# Side-chain swaps in a minibinder against a pentatricopeptide repeat protein

The target is pentatricopeptide repeat-containing protein At5g48910-like from Chenopodioideae, possibly a single domain of it. The site is a largely helical surface where hydrophobic side chains lie among acidic ones.

Target sequence: MYCKCGELESARKVFDKRPRRNLITWSAIMGGYGMHGNVDEVFFLFDTMLIAGVWPDEVMFTTILTACSHGGRVKEGEEYFEMMVEIFHIRPTKEHCSCMVDMLGRAGKIEEARGIIESMEMEPDACLWRAFLGACKIQGKSEITVRGKLWRLTD

Starting binder, 69 residues: MPFRRRRRSSGEEMEKFEKLLARFADRIIKRYEKRFGNDDNDEDALEKVKAPIEKLPKRFKEARKEARQ

Modelled complex:
């Protein structure tokens, strides 16, 4: 459910007054800011959560990557994805990869999106393929090979 | 920049990890300085978080060791 700006501000005041905040609470407030397009506040809250000693899980990274995707923060999204894998040792879920492929594809970063798809531990679903191949067509590619399959993209 | 684990020597993994920690800590410091560094009333808030931020790289290294065991 989307919060209006006034509702988010009120929720933030309640959040700030809580003496102990669990991961669900952090995720909710960060999700609110992400939905309102204030992605820099999402980053700040994530930092504050880590300083408070609360460690992220896979759902938290879904929240962050979704915010990056909606805000077009491609560089930051790539950095958070790398952090998730290399620092926190969290295996990418299908949702994480879909966020990355969609975001990278919309930015025209086809080789980076291909790299995500090549690295997936599970098969991409139809939605992810549609997003990736659509981005390839927009970039003028006539064909592309990924995960051992050749895709022809021109009529 | 690799998105899934691939074969690397132990030294290469540690070097990449150290670079990530440095970038991460630097980003946190810069974000806090931007938020609080231009306001004298916020100087105390910045001081309260310096020590926890400086400890983050050590805490991440400890967490990484546990995850790899």
């Amino acid at each position: 459910m989307y919060c209006k700006c006034g509702e988010l501000e009120s929720a933030r005041k309640v959040f700030d007054k809580r003496p102990r905040r669990n991961l669900i609470t952090w995720s909710a407030i960060m999700g609110g800011y992400g939905m309102h397009g204030n992605v820099d506040e999402v980053f700040f809250l994530f930092d504050t959560m880590l300083i408070a000693g609360v460690w992220p899980d896979e759902v938290m990274f879904t929240t962050i990557l979704t915010a990056c995707s909606h805000g077009g923060r491609v560089k930051e999204g790539e950095e958070y994805f790398e952090m998730m894998v290399e620092i926190f040792h969290i295996r990418p879920t299908k949702e994480h990869c879909s966020c990355m492929v969609d975001m990278l594809g919309r930015a025209g970063k086809i080789e980076e999106a291909r790299g995500i798809i090549e690295s997936m531990e599970m098969e991409p679903d139809a939605c992810l393929w549609r997003a990736f191949l659509g981005a390839c067509k927009i970039q003028g590619k006539s064909e592309i090979t990924v995960r051992g399959k050749l895709w022809r993209l021109t009529d | 920049m690799p998105f899934r684990r691939r074969r690397r020597s132990s030294g290469e993994e540690m070097e990449k990890f150290e670079k990530l920690l440095a970038r991460f800590a630097d980003r946190i410091i810069k974000r806090y300085e931007k938020r609080f560094g231009n306001d004298d009333n916020d100087e105390d808030a910045l001081e309260k978080v310096k020590a926890p931020i400086e400890k983050l790289p050590k805490r991440f290294k400890e967490a990484r060791k546990e995850a790899r065991q």

The binder's first helix runs from target E86 and I87 to F44 and D47. Its second helix meets target I51 and W55, and its N-terminal loop reaches F81 and S119. All structures and outcomes here are computed, not measured. Each variant is compared with the parent, the best design up to that point.

## The region around target E86 and I87

F17W+R64M performs on a par with the parent in silico. Binder F17 rests against target I87, and R64 hydrogen-bonds to the backbone of E86. Neither replacement keeps a stable contact, which suggests that these interactions contribute little here.

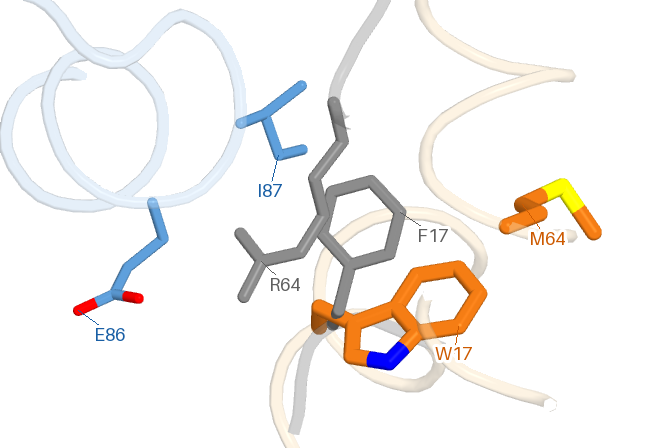
F17W+R64M near target E86 and I87, with old side chains gray, new ones orange and target residues blue. Dashes in these pictures mark polar contacts in a single prediction; the discussion ignores those that don't recur across predictions.

R64Q also leaves the computed performance unchanged. Glutamine hydrogen-bonds to target H89 instead of the E86 backbone, while binder K16 loses its salt bridge and packing with E86. Position 64 apparently needs no positive charge.

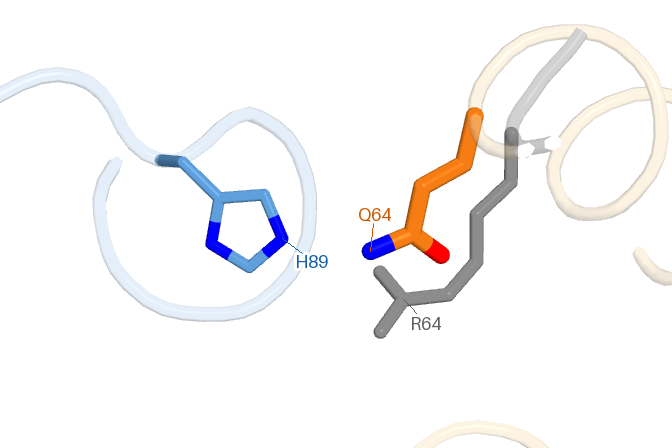
R64Q beside target H89, with the old binder overlaid on the new pose.

## The N-terminal loop and the aromatic contacts

F3M+R35N+F36L underperforms in silico. In the parent, F3 lies against target F81, I116 and S119, R35 forms a salt bridge with E41, and both R35 and F36 cover F44. The variant cannot be placed reliably, and no single swap can be blamed.

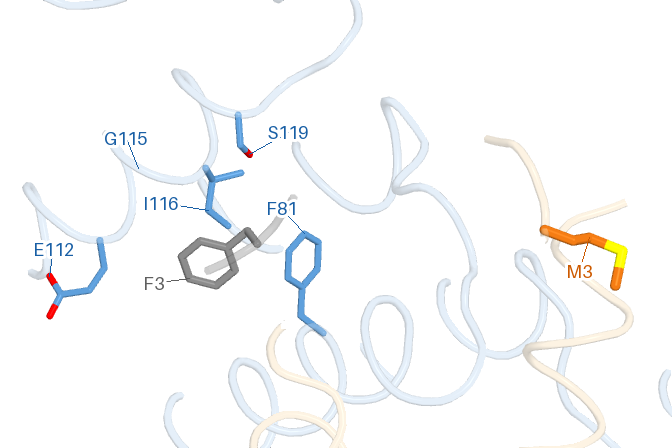
F3M near target F81, I116 and S119, with the variant overlaid on the parent's pose.

With F3I, the design matches the parent. The branched isoleucine keeps none of the ring's contacts with target F81, I116 and S119, so this loop packing seems dispensable.

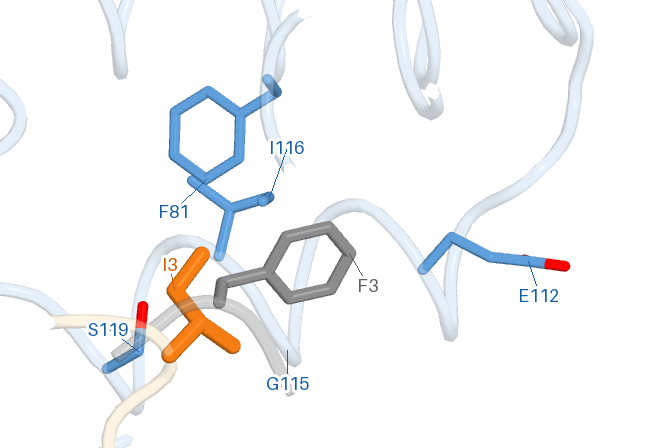
F3I near target F81, I116 and S119.

The pair F24Y+F60K underperforms the parent in silico. Binder F24 sits against target L50 and M83, and F60 against W55, I87 and F88. A hydroxyl or a charge could be costly among these nonpolar groups, but the variant's pose is too uncertain to say.

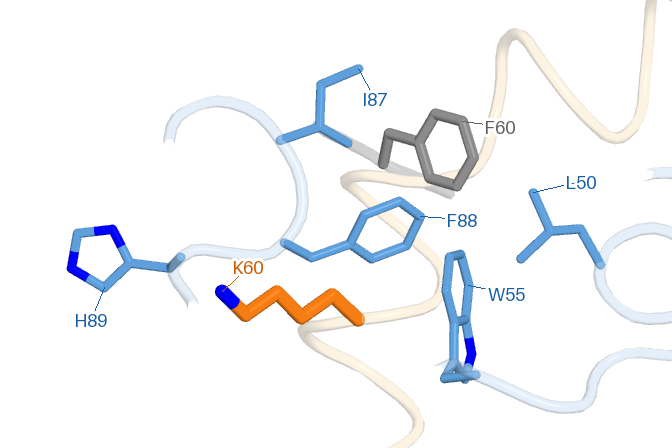
F60K near target W55, I87 and F88, with the variant overlaid on the parent's pose.

F3Y makes no appreciable difference. Tyrosine retains the contact with target S119 but not those with F81 and I116, so keeping a ring brings no evident advantage over isoleucine.

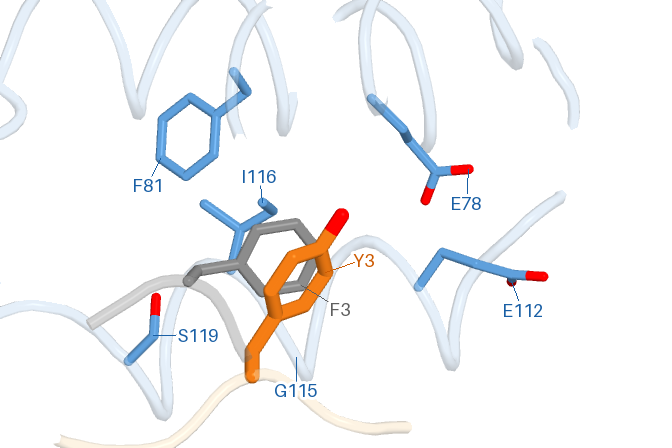
F3Y near target F81, I116 and S119.

F60V is level with the parent in silico. Valine still touches target W55 but falls short of I87 and F88. A small hydrophobic side chain thus appears sufficient in this design.

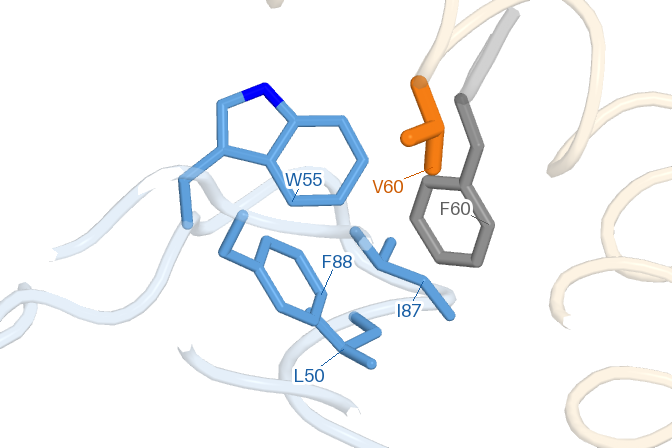
F60V near target W55, I87 and F88.

For R4S, the prediction is again unchanged. The short serine gives up arginine's contact with target S119, and binder K16 parts from target E86, with no apparent net cost.

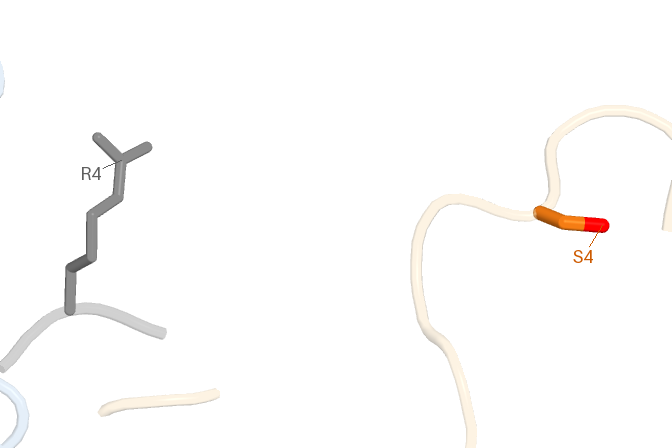
R4S, with the old binder overlaid on the new pose and no target residue close enough to draw.

F3T also ties with the parent. The small, polar threonine makes no lasting contact in place of the ring's packing. Such tolerance at position 3 suggests that the earlier triple swap suffered from the changes at binder 35 or 36. The starting design remains the parent.

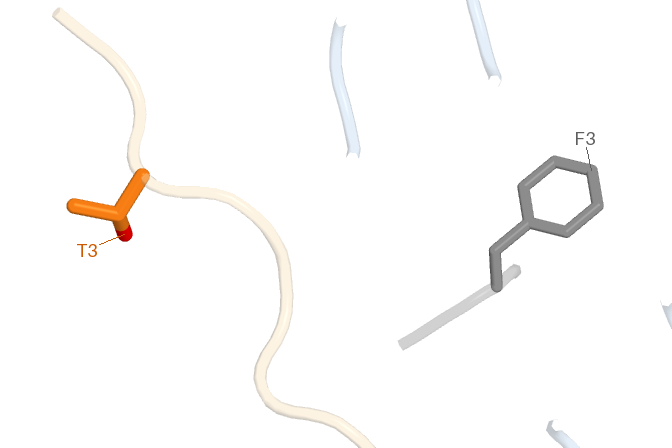
F3T, with the old binder overlaid on the new pose and no target residue close enough to draw.

## The patch from target D47 to W55

I28M+A63R outperforms the parent in silico. On the first helix, I28 touches target D47, while the longer methionine also reaches I51. On the second, arginine lies against target W55, which alanine did not engage. Either extension could help by covering hydrophobic surface, and both are carried forward.

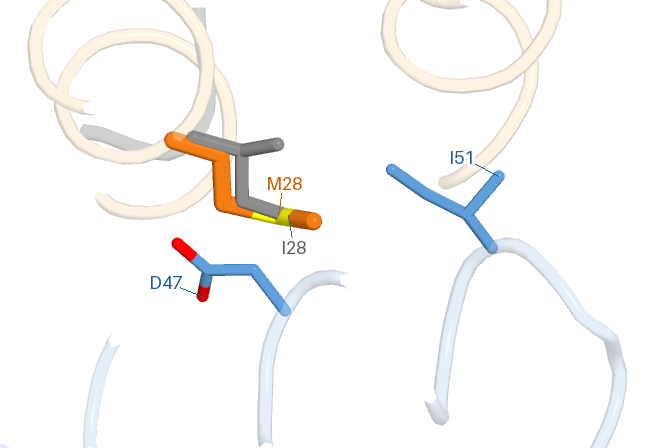
I28M beside target D47 and I51.

Adding F24L gives a variant that outperforms this new parent in silico. Phenylalanine now touches target F46, L50 and M83, whereas leucine keeps only M83. The reduced contact does not explain the gain, though a smaller side chain may fit more easily. L24 is retained.

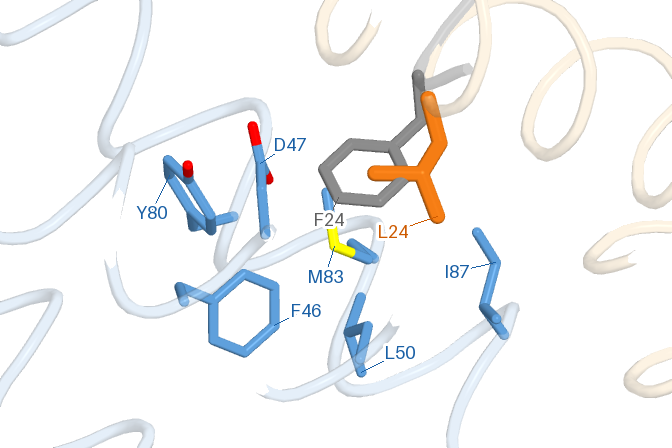
F24L among target F46, L50, M83 and I87.

P2W+R59Q+F60Y outperforms in silico as well. Tryptophan gives the loop a new contact with target P92. R59 only grazes target L50, I51 and G53, and glutamine makes no stable contact. Tyrosine preserves the packing of F60 with target W55, I87 and F88 but leaves L50, which binder L24 now reaches. The contributions cannot be separated, and all three swaps enter the parent.

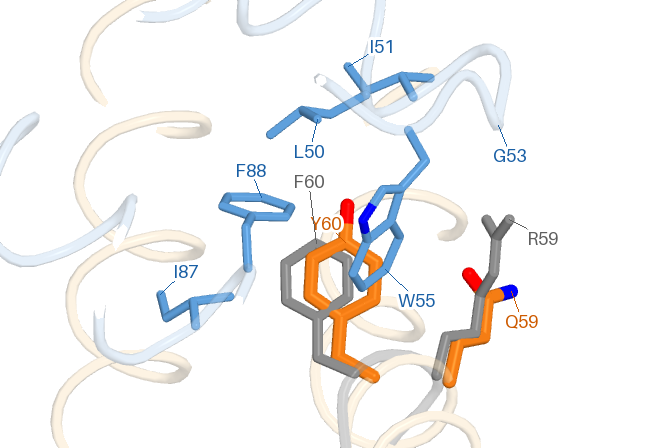
F60Y and R59Q near target L50, I51, W55, I87 and F88.

## Target F43, F44 and their helical neighbours

R31V underperforms in silico by a wide margin. Binder R31 lays its long chain against target F43 and F44 and forms a salt bridge with D47. Valine offers neither the reach nor the charge, which probably explains why no dependable pose emerges.

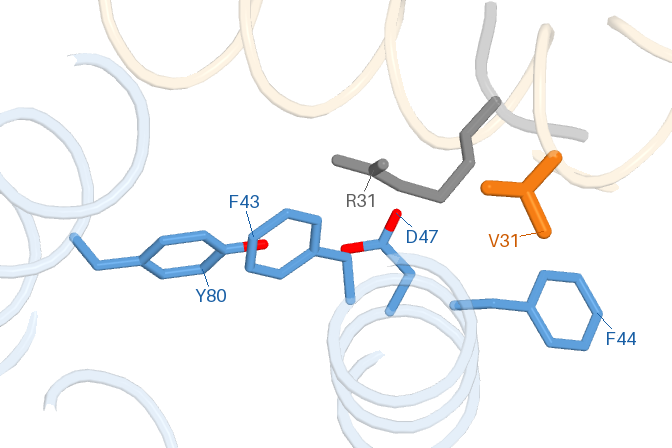
R31V near target F43, F44 and D47, with the variant overlaid on the parent's pose.

R31G+R35Y+Y60W likewise underperforms severely. The swaps remove the charges that pair with target D47 and E41 and enlarge the ring facing W55, I87 and F88. The variant's placement is unreliable. Given R31V, losing R31 could suffice, although the other swaps may contribute.

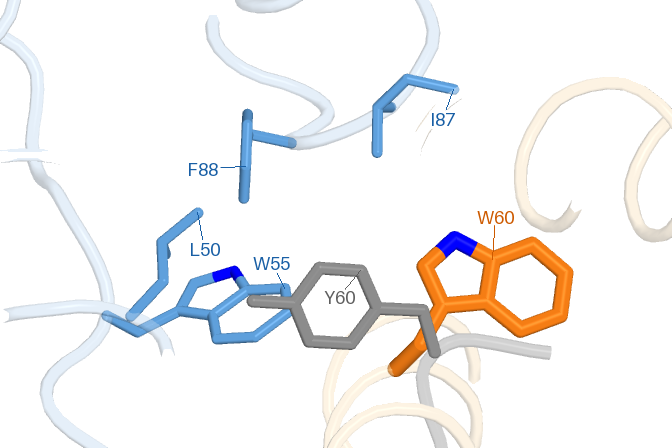
Y60W near target L50, W55, I87 and F88.

P52Q outperforms the parent in silico and is kept. Proline only brushes target I51 from the binder's second helix, whereas glutamine settles against it, and binder F17 gains a contact with target H89. Closer packing may be responsible, as may relief of proline's constraint on the helix.

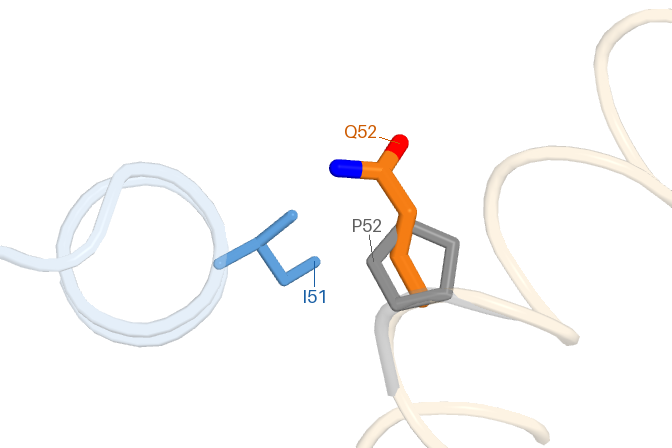
P52Q beside target I51.

With R31M, the design heavily underperforms in silico. Methionine still touches target F44 but loses F43 and the D47 salt bridge. The binder shifts, with F17 leaving target I87 for W55 and K16 losing its salt bridge to E82. A long hydrophobic chain seems unable to stand in for arginine, pointing to a role for the charge.

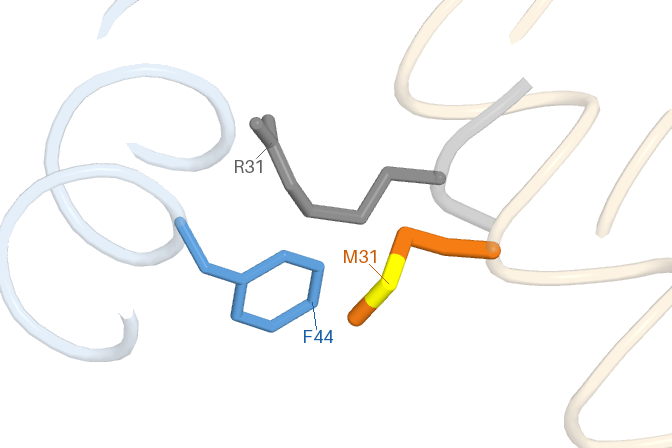
R31M beside target F44, with the old binder overlaid on the new pose.

## The edge at target E82 and H89

M14E+K16L+R64H underperforms the parent in silico. Position 14 has no stable contact before or after. Leucine keeps the packing of K16 against target E86 but cannot form its salt bridge with E82. Histidine packs and hydrogen-bonds with target H89, which R64 only skims, while binder F17 loses that contact. Removing a positive charge and adding a negative one near an acidic surface may be the cost, but no swap is isolated.

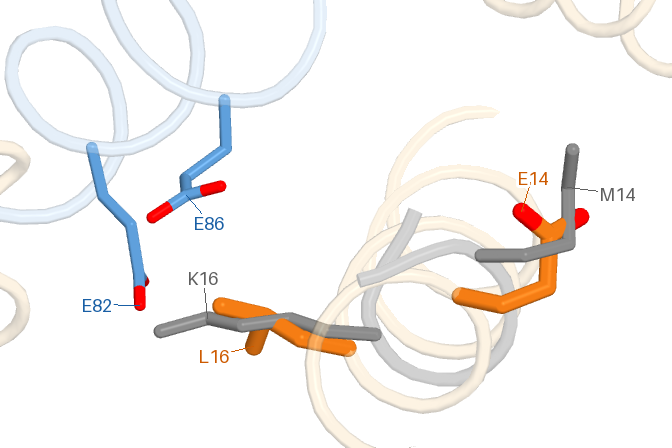
K16L and M14E near target E82 and E86.

## What the site asks of a binder

The best design carries P2W+F24L+I28M+P52Q+R59Q+F60Y+A63R and far outperforms the start in silico, with a confidently predicted interface.

Final sequence: MWFRRRRRSSGEEMEKFEKLLARLADRMIKRYEKRFGNDDNDEDALEKVKAQIEKLPKQYKERRKEARQ

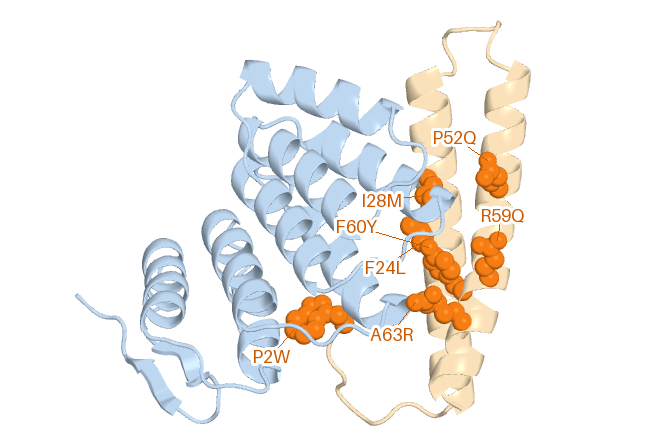
The final complex, with the target pale blue, the binder pale orange and side chains that differ from the start as orange spheres.

Above all, the predictions favor arginine at binder position 31, spanning target F43 and F44 and pairing with D47. Binder R35 and K16 supply further positive charges opposite target E41 and E82, though each was changed only in combination. Binder Y32 and F36, neither tested alone, help cover target F44.

Along the hydrophobic stretch, the predictions favor leucine over phenylalanine at binder 24, facing target L50, M83 and I87, and glutamine over proline at 52, facing I51. M28 against target I51 and R63 against W55 are supported as a pair. Position 60 accommodates phenylalanine, tyrosine or valine beside target W55. Binder L20 and L21 cover target I87 but remain untested, while positions 3, 4 and 64 tolerated their single swaps in the starting design.

The clearest thing to avoid is an uncharged replacement for R31. With less certainty, the predictions also disfavor removing the other salt bridges or adding polar groups at binder 24 and 60 together.